Student: How does a binder cover a site that mixes greasy side chains with polar groups, which need new partners once water is displaced? The target is the protease subunit of ATP-dependent Clp proteases from Lactococcus lactis, and the design is a 68-residue minibinder.

The target sequence is: MKRKEKIVKTLKFNGTIIPDALGPVYDFIKRSNVTPKTMTDFLENAKGEDVLLSMSSGGGEITAASDMYTALKKYPGKVNVEITGNSASAATIVMLGADHVAISPVHQ

The starting binder is: GYEVATRRSGGAELVLLKDLDENRVFVMIWRLSPDGPDNRLVYRKEIPARFFDLQKDNVAKIDVEVID

The predicted pose of the binder on its target:
């Protein structure tokens, strides 16, 4: 029994963590961002399946990160995070919502 | 004083250290050496403690892995 080919739903969690209200502003000036709405829309579309957050974020607004953490903790599927760059404390809050975290060594 | 929560998995260890005096949580991931005491710190950040209760939030149940 080996017909398991699985595409894990992946959110590219790149850029600044901001409140929903700033999303249109950042989009207008073409700056990468993640908002609580970005997170909840992603999780709703994943429909309880396992997900991956590919995370490279310089951080941002702590309350927005806390909202994302809460959404991840309520999500019924497995949450995987892969750290692909340095993160600020706001991104660390989101990371702690995961079930599994993978990180590359700084110099490898 | 402080509180500590730790979890070993996949050749790595997650350490959360809550500083009760300064209201901060330090989040560390160590790569564990299979043969000796030379563990390598690969992740270290701090976050405000007001968002976490280490005993209630189950954050120490996170599996961690160091990859190349």
């Amino acid at each position: 029994m080996k017909r398991k080919e699985k595409i894990v739903k992946t959110l590219k969690f790149n850029g600044t963590i901001i409140p929903d209200a700033l999303g249109p502003v950042y989009d207008f000036i073409k700056r990468s961002n993640v908002t609580p709405k970005t997170m909840t829309d992603f999780l709703e579309n994943a429909k309880g399946e396992d997900v991956l957050l590919s995370m490279s974020s310089g951080g941002g607004e702590i309350t927005a990160a806390s909202d994302m953490y809460t959404a991840l903790k309520k999500y019924p599927g497995k949450v995987n995070v892969e750290i692909t760059g340095n993160s600020a404390s706001a991104a660390t809050i989101v990371m702690l919502g995961a079930d599994h975290v993978a990180i590359s060594p700084v110099h490898q | 004083g402080y509180e500590v929560a730790t979890r070993r998995s996949g050749g790595a260890e997650l350490v959360l250290l809550k500083d009760l005096d300064e209201n901060r949580v330090f989040v560390m991931i160590w790569r564990l050496s299979p043969d000796g005491p030379d563990n390598r710190l690969v992740y270290r950040k701090e976050i405000p403690a007001r968002f976490f209760d280490l005993q209630k939030d189950n954050v120490a149940k996170i599996d961690v892995e160091v990859i190349d």

Tutor: Every structure here, and every gain, loss or tie, is estimated by computation rather than measured. Initially, binder L16, V27, I47, F51 and F52 lie against target helices bearing I62, S66, Y69, T92, I93 and L96. The binder's fifth strand pairs backbone to backbone with the target strand around V101 and I103. Both chains have an I62, so I mark target residues as such throughout.

Student: What do Y43W and I62M do?

Tutor: The predicted effect is negative. On the fourth strand, tryptophan keeps tyrosine's packing against target T92, M95 and I103 and reaches Q108, but loses the hydrogen bonds to target S87 and T92. In a loop, M62 adds target A98 and V101 to its L96 contact. The added packing may not repay the lost bonds, though the substitutions are not separated.

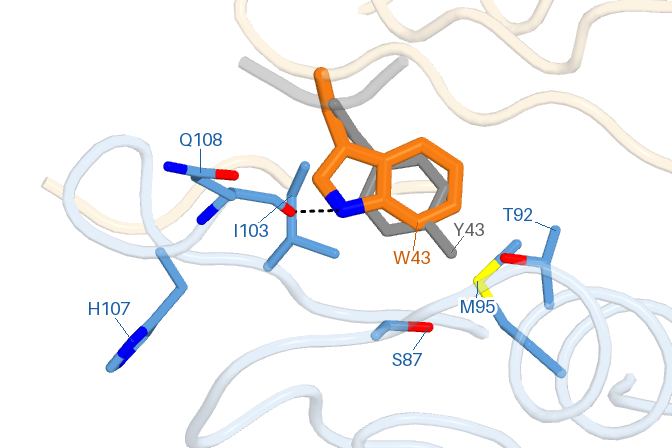
Y43W near target S87, T92, M95 and I103, with the old side chain gray, the new one orange and target residues blue. These views use one predicted model apiece and draw its polar contacts as dashes; a bond that most other predictions lack is treated as absent in the text.

Student: What about F51Y with D63F?

Tutor: This candidate is far inferior by the score. Originally, loop residue F51 rests on target I62, S66 and I93, while D63 makes backbone bonds to target D99 and V101. The candidate cannot be placed reliably, so no new contacts explain the drop.

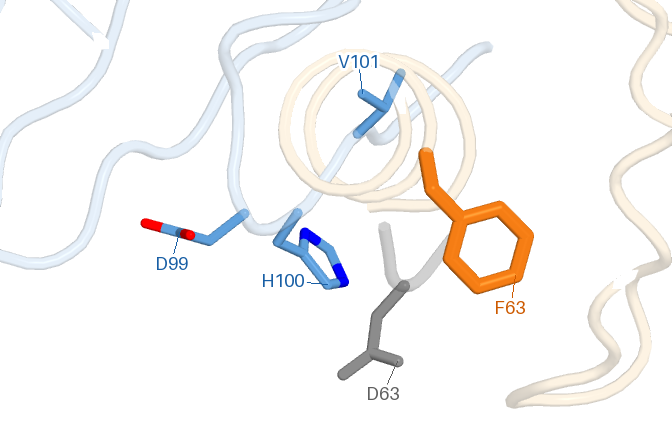
D63F near target D99, H100 and V101, with the candidate laid onto the earlier pose.

Student: And Y43F, D57L and D63K?

Tutor: Their predicted effect is negative. F43 keeps the ring's packing but lacks the hydroxyl for bonding to target S87 and T92. On the helix, L57 gains packing against target Y69 and L96, while K63 preserves the strand pairing and the E46 backbone gains a bond to target S89. The missing hydroxyl is one plausible cost.

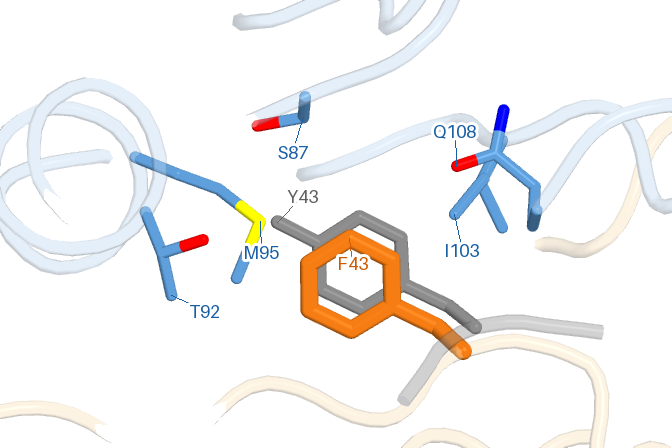
Y43F beside target S87, T92, M95 and I103.

Student: How do I47Y and V59L fare?

Tutor: By the score, they are greatly inferior. I47, on the fourth strand, sits against target T92 and I93, whereas helical V59 only grazes target Y69 and L96. Tyrosine may be too bulky at 47, but there is no dependable pose to check.

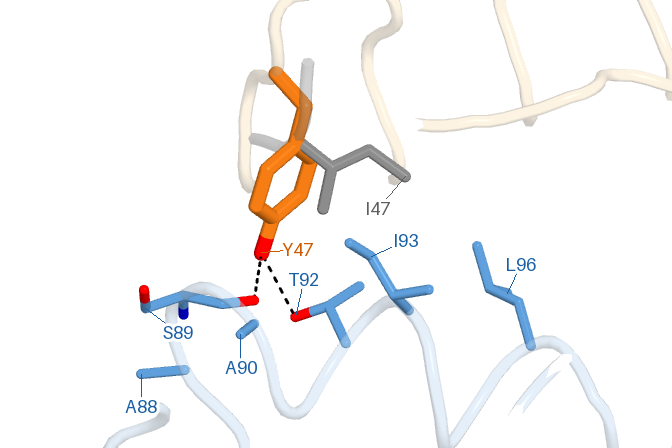
I47Y among target S89, T92, I93 and L96.

Student: What happens with K45G, P48I and V59W?

Tutor: The predicted effect is strongly negative. All three original residues only skim the target, and the candidate's placement is uncertain, so contacts explain little. Putting glycine in a strand and removing a loop proline could loosen the binder itself.

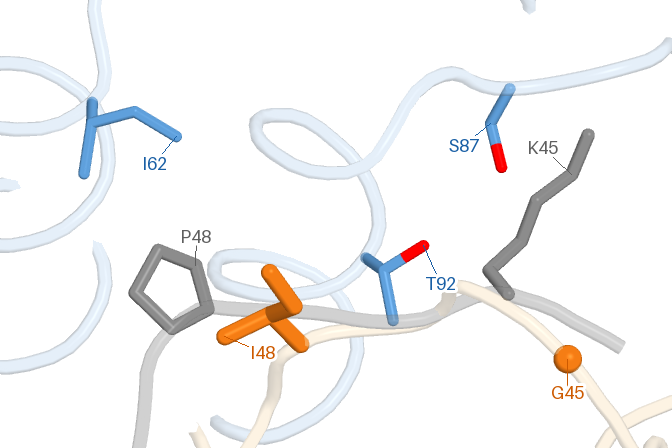
K45G and P48I near target I62, S87 and T92, overlaid on the earlier pose.

Student: And L16G, E46Q and I67A?

Tutor: That combination is far inferior by the score, with no trustworthy pose. It trims two strand side chains, L16 against target L96 and I67 against target A102, while E46 hardly meets target S89. Lost nonpolar surface is a reasonable guess at the cause.

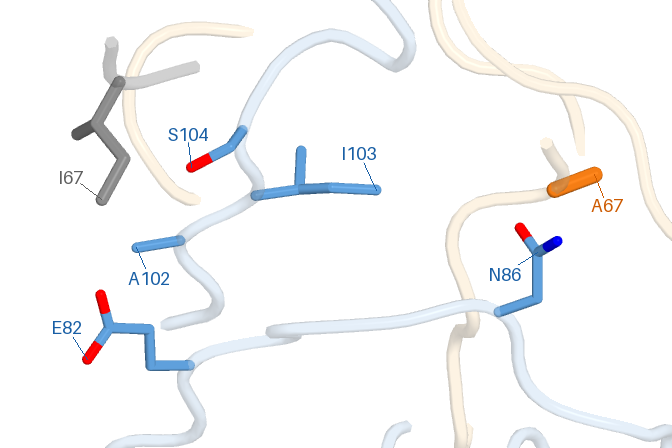
I67A near target E82, A102, I103 and S104, overlaid on the earlier pose.

Student: What follows from Y43L, F51E and D57Y?

Tutor: A large negative predicted effect. Two aromatic contacts are replaced, and peripheral D57 becomes bulky. The new arrangement is unresolved, but leucine cannot supply Y43's hydrogen bonds, and a carboxylate probably suits target I62 and I93 poorly.

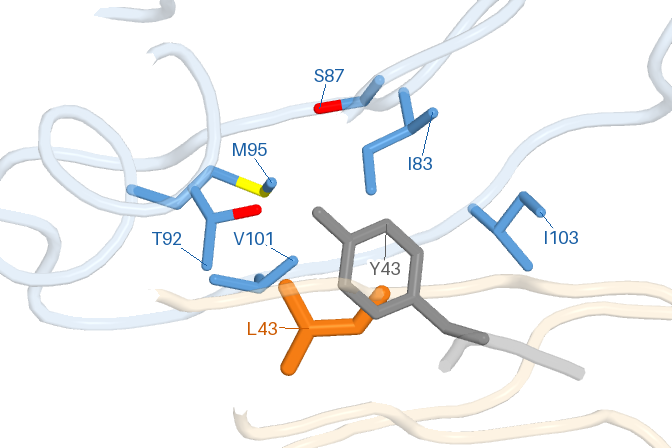
Y43L among target S87, T92, M95 and I103.

Student: How about D63H with E65N?

Tutor: The score rates it far inferior. Both positions pair with the target backbone, and E65 also hydrogen-bonds to target H100. The shorter asparagine might miss that histidine, although no reliable pose shows this.

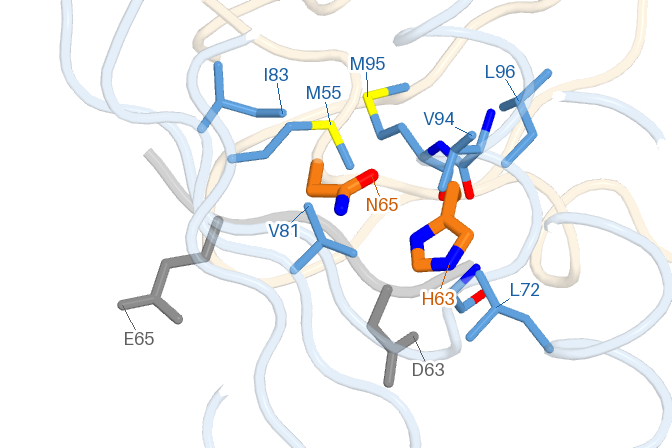
E65N and D63H overlaid on the earlier pose, with target V81, I83, M95 and L96 drawn.

Student: What do V59A and E65V give?

Tutor: The predicted effect is negative. V65 keeps the backbone bonds to target V101 and I103 and touches A102, but cannot bond to target H100. A59 has no lasting contact, and Y43 loses its packing against target T92. This suggests that strand pairing is only part of E65's contribution.

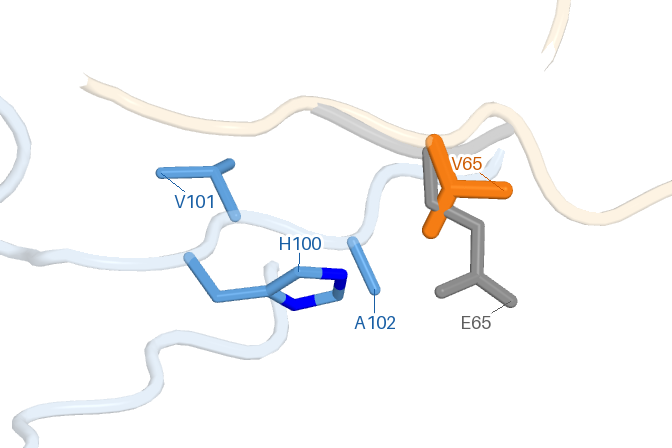
E65V beside target H100, V101 and A102.

Student: And V27S, R40M and E65Y?

Tutor: These are far inferior by the score. On the third strand, serine only brushes target T92 and L96, which valine covers. Y65 keeps the pairing but loses the bond to target H100. M40 reaches target P105, yet Y43, I47 and I67 each lose an interaction, so the damage seems spread across the interface.

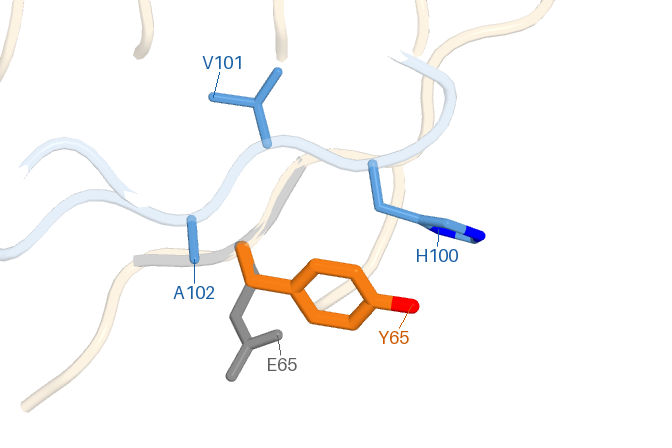
E65Y beside target H100, V101 and A102.

Student: What about F51S and D68S?

Tutor: Their predicted effect is negative. S51 makes a backbone hydrogen bond to target S66 but gives up the ring's packing, including that against target I62 and I93. Terminal residue 68 loses only a faint contact with target P105, so uncovering those isoleucines seems the likelier cost.

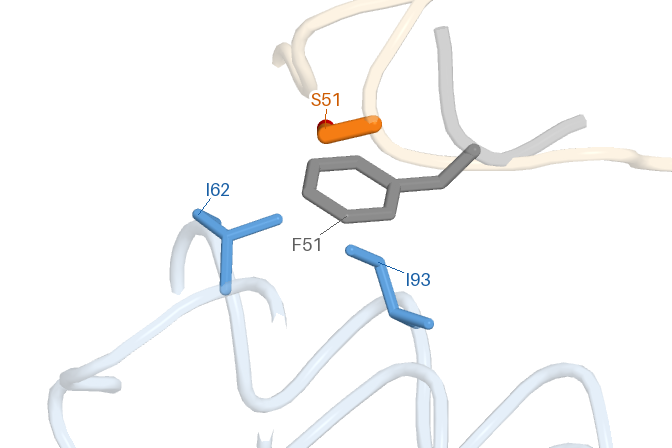
F51S near target I62 and I93, with the old binder laid onto the new pose.

Student: How do P37R, K45S and I67R fare?

Tutor: The predicted effect is positive, and this candidate replaces the start as the working design. Where K45 scarcely engages, the small S45 hydrogen-bonds to target T92 and the S89 backbone. R67 keeps isoleucine's backbone bonds and packing against target A102, adding a salt bridge to target E82. Loop residue 37 still makes no steady contact. Elsewhere, N58 gains bonds to target K73 and the L96 backbone, while V27 loses target L96 and Y43 its bond to target S87. The new polar pairings plausibly drive the gain, but no substitution is isolated.

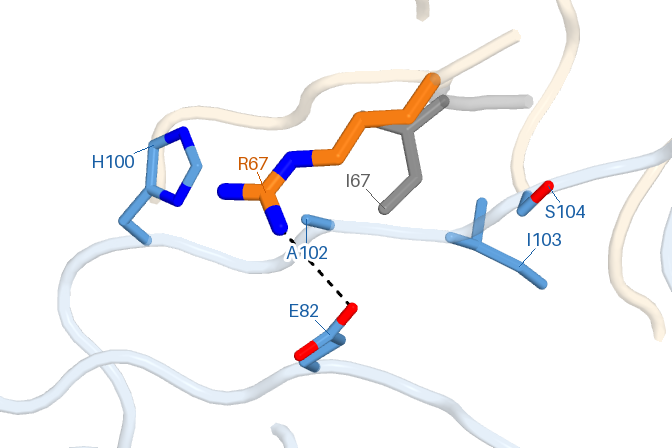
I67R among target E82, A102, I103 and S104.

Student: What happens with F51Y and Q55T?

Tutor: The candidate is superior by the score and becomes the working design. F51 by now touches only target I62 and I93; tyrosine keeps both and adds S66. On the helix, T55 retains packing against target Y69 and L96 but drops glutamine's bond to Y69, which bonds to the binder's L54 backbone instead. L16 and V27 also pick up target L96. Tyrosine may suit this partly polar patch, so its earlier poor result may reflect D63F or the different background.

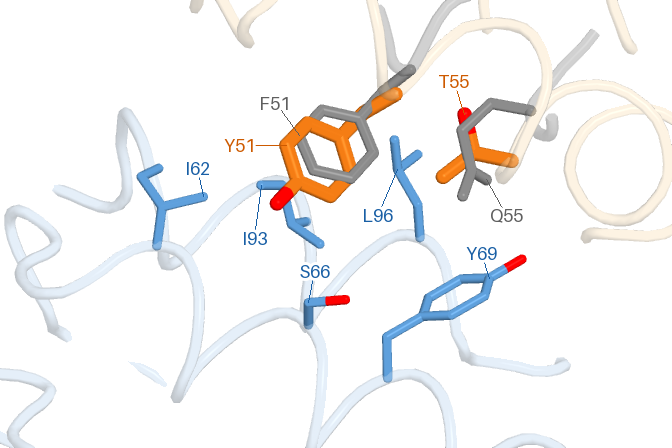
F51Y and Q55T against target I62, S66, Y69, I93 and L96.

Student: And S9T, R40E and Y51M?

Tutor: The predicted effect is about neutral, and the working design stays. Strand positions 9 and 40 have no stable target contact before or after. M51 keeps target I93 but loses I62 and S66. A sizeable hydrophobic side chain may be enough here, even without a ring.

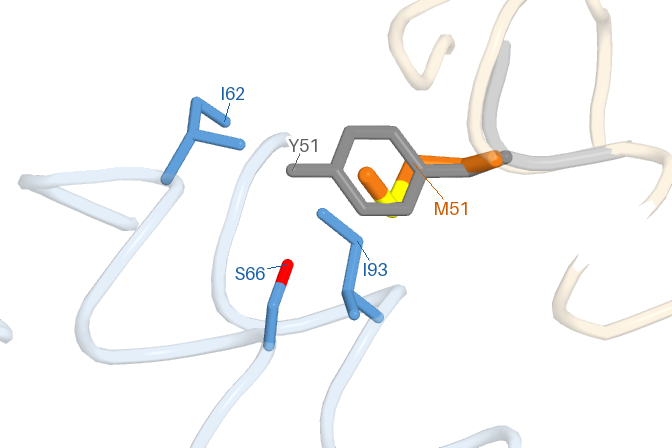
Y51M near target I62, S66 and I93.

Student: What do V64K and E65Y do?

Tutor: They are far inferior by the score. V64 only brushes target V101, but E65 bonds to target H100 and lies against H100 and A102. With no credible pose the cause is uncertain, though every candidate replacing E65 so far loses ground.

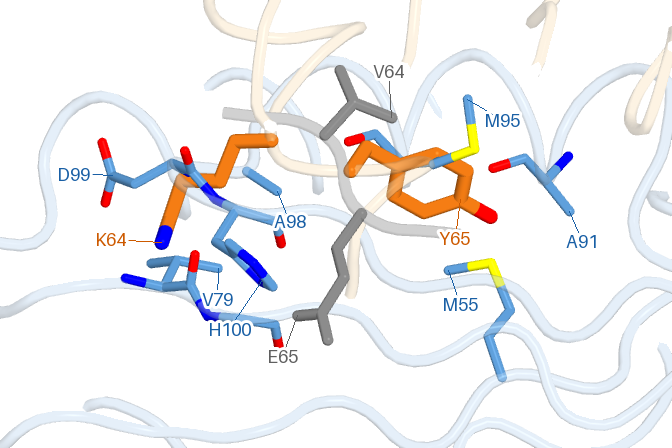
E65Y and V64K overlaid on the earlier pose, with target M95, A98, D99 and H100 drawn.

Student: How about R50V with I62V?

Tutor: The predicted effect is negative. Binder I62 nestles against target L96 and V101, which valine, one carbon smaller, hardly reaches. Loop position 50 loses only a glancing contact with target I62, so reduced reach at binder position 62 is the more evident explanation.

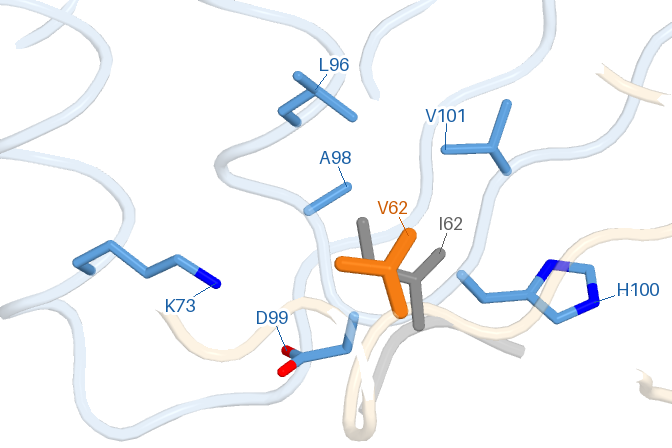
Binder I62V near target K73, L96, A98 and V101.

Student: What comes of P48E, I62W and R67Q?

Tutor: A strongly negative predicted effect, with no reliable placement. Neutral glutamine cannot keep the salt bridge to target E82, glutamate puts charge where P48 meets target I62, and tryptophan may crowd target L96 and V101. Any of these could contribute.

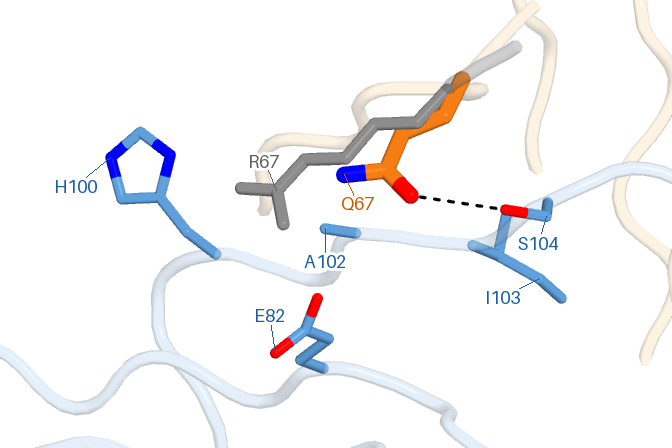
R67Q near target E82, A102, I103 and S104.

Student: And I29R, E46H and N58Q?

Tutor: By the score, this candidate is far inferior. Third-strand I29 lies against target I103, E46 is marginal, and helical N58 bonds to target K73 and the backbones of L96 and A98. Burying arginine or lengthening the amide could be costly, but the pose is too uncertain to tell.

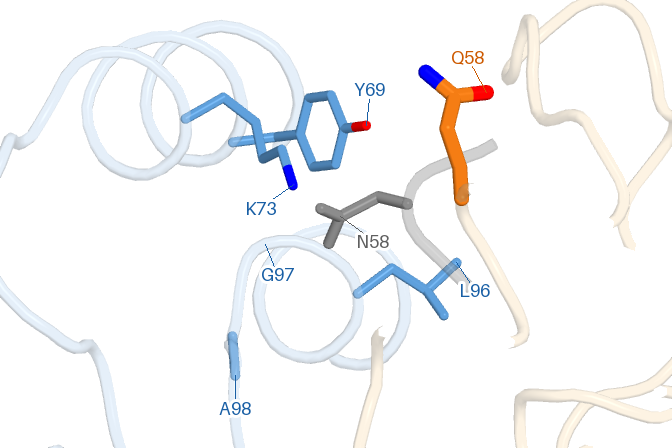
N58Q among target Y69, K73, L96 and A98.

Student: What about I29F and D63Y?

Tutor: The pair is inferior by the score. F29 extends from target I103 to M95 and V101, while Y63 keeps its backbone bonds and, like binder I62, gains target H100. However, V27 loses target L96 and E65 its packing against target H100. The larger rings may disturb their neighbours.

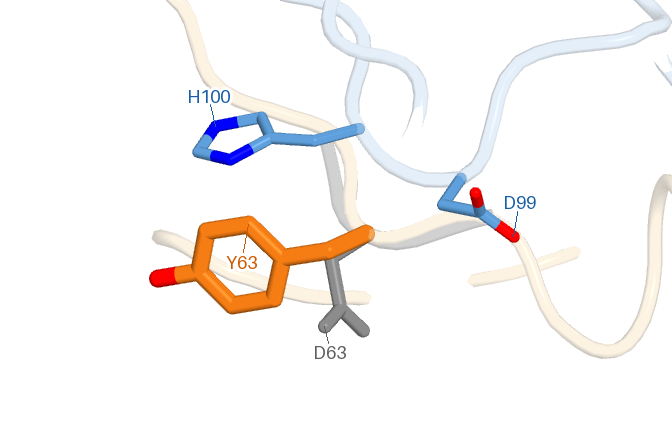
D63Y beside target D99 and H100.

Student: Which design is best overall?

Tutor: The one carrying P37R, K45S, F51Y, Q55T and I67R. It is far superior to the start by the score, and its interface is confidently predicted.

Its sequence is: GYEVATRRSGGAELVLLKDLDENRVFVMIWRLSPDGRDNRLVYRSEIPARYFDLTKDNVAKIDVEVRD

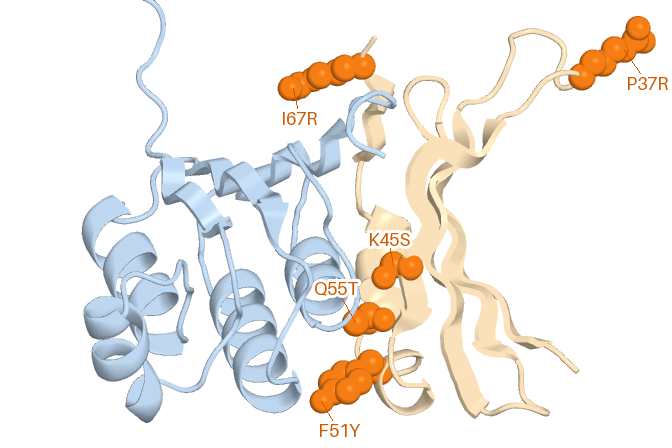
The final complex, with the target pale blue, the binder pale orange and side chains that differ from the start as orange spheres.

Student: What does this target want from a binder?

Tutor: Because substitutions come in groups, preferences at single positions are inferences. The predictions favor a strand whose backbone at 63, 65 and 67 pairs with target D99, V101 and I103, with glutamate at 65 for target H100 and arginine at 67 for target E82. They favor medium-sized aliphatic residues at binder positions 16, 27, 29, 47 and 62, covering target T92, I93, L96, V101 and I103, and a large residue such as tyrosine or methionine at 51.

Around that packing, they favor polar groups of suitable reach: tyrosine at 43 and serine at 45 for target T92 and the nearby loop backbone, and asparagine at 58 for target K73. They disfavor combinations that shrink or charge the nonpolar contacts, put large rings in place of those isoleucines, or trade away the hydrogen bonds of Y43 and E65, even for extra packing.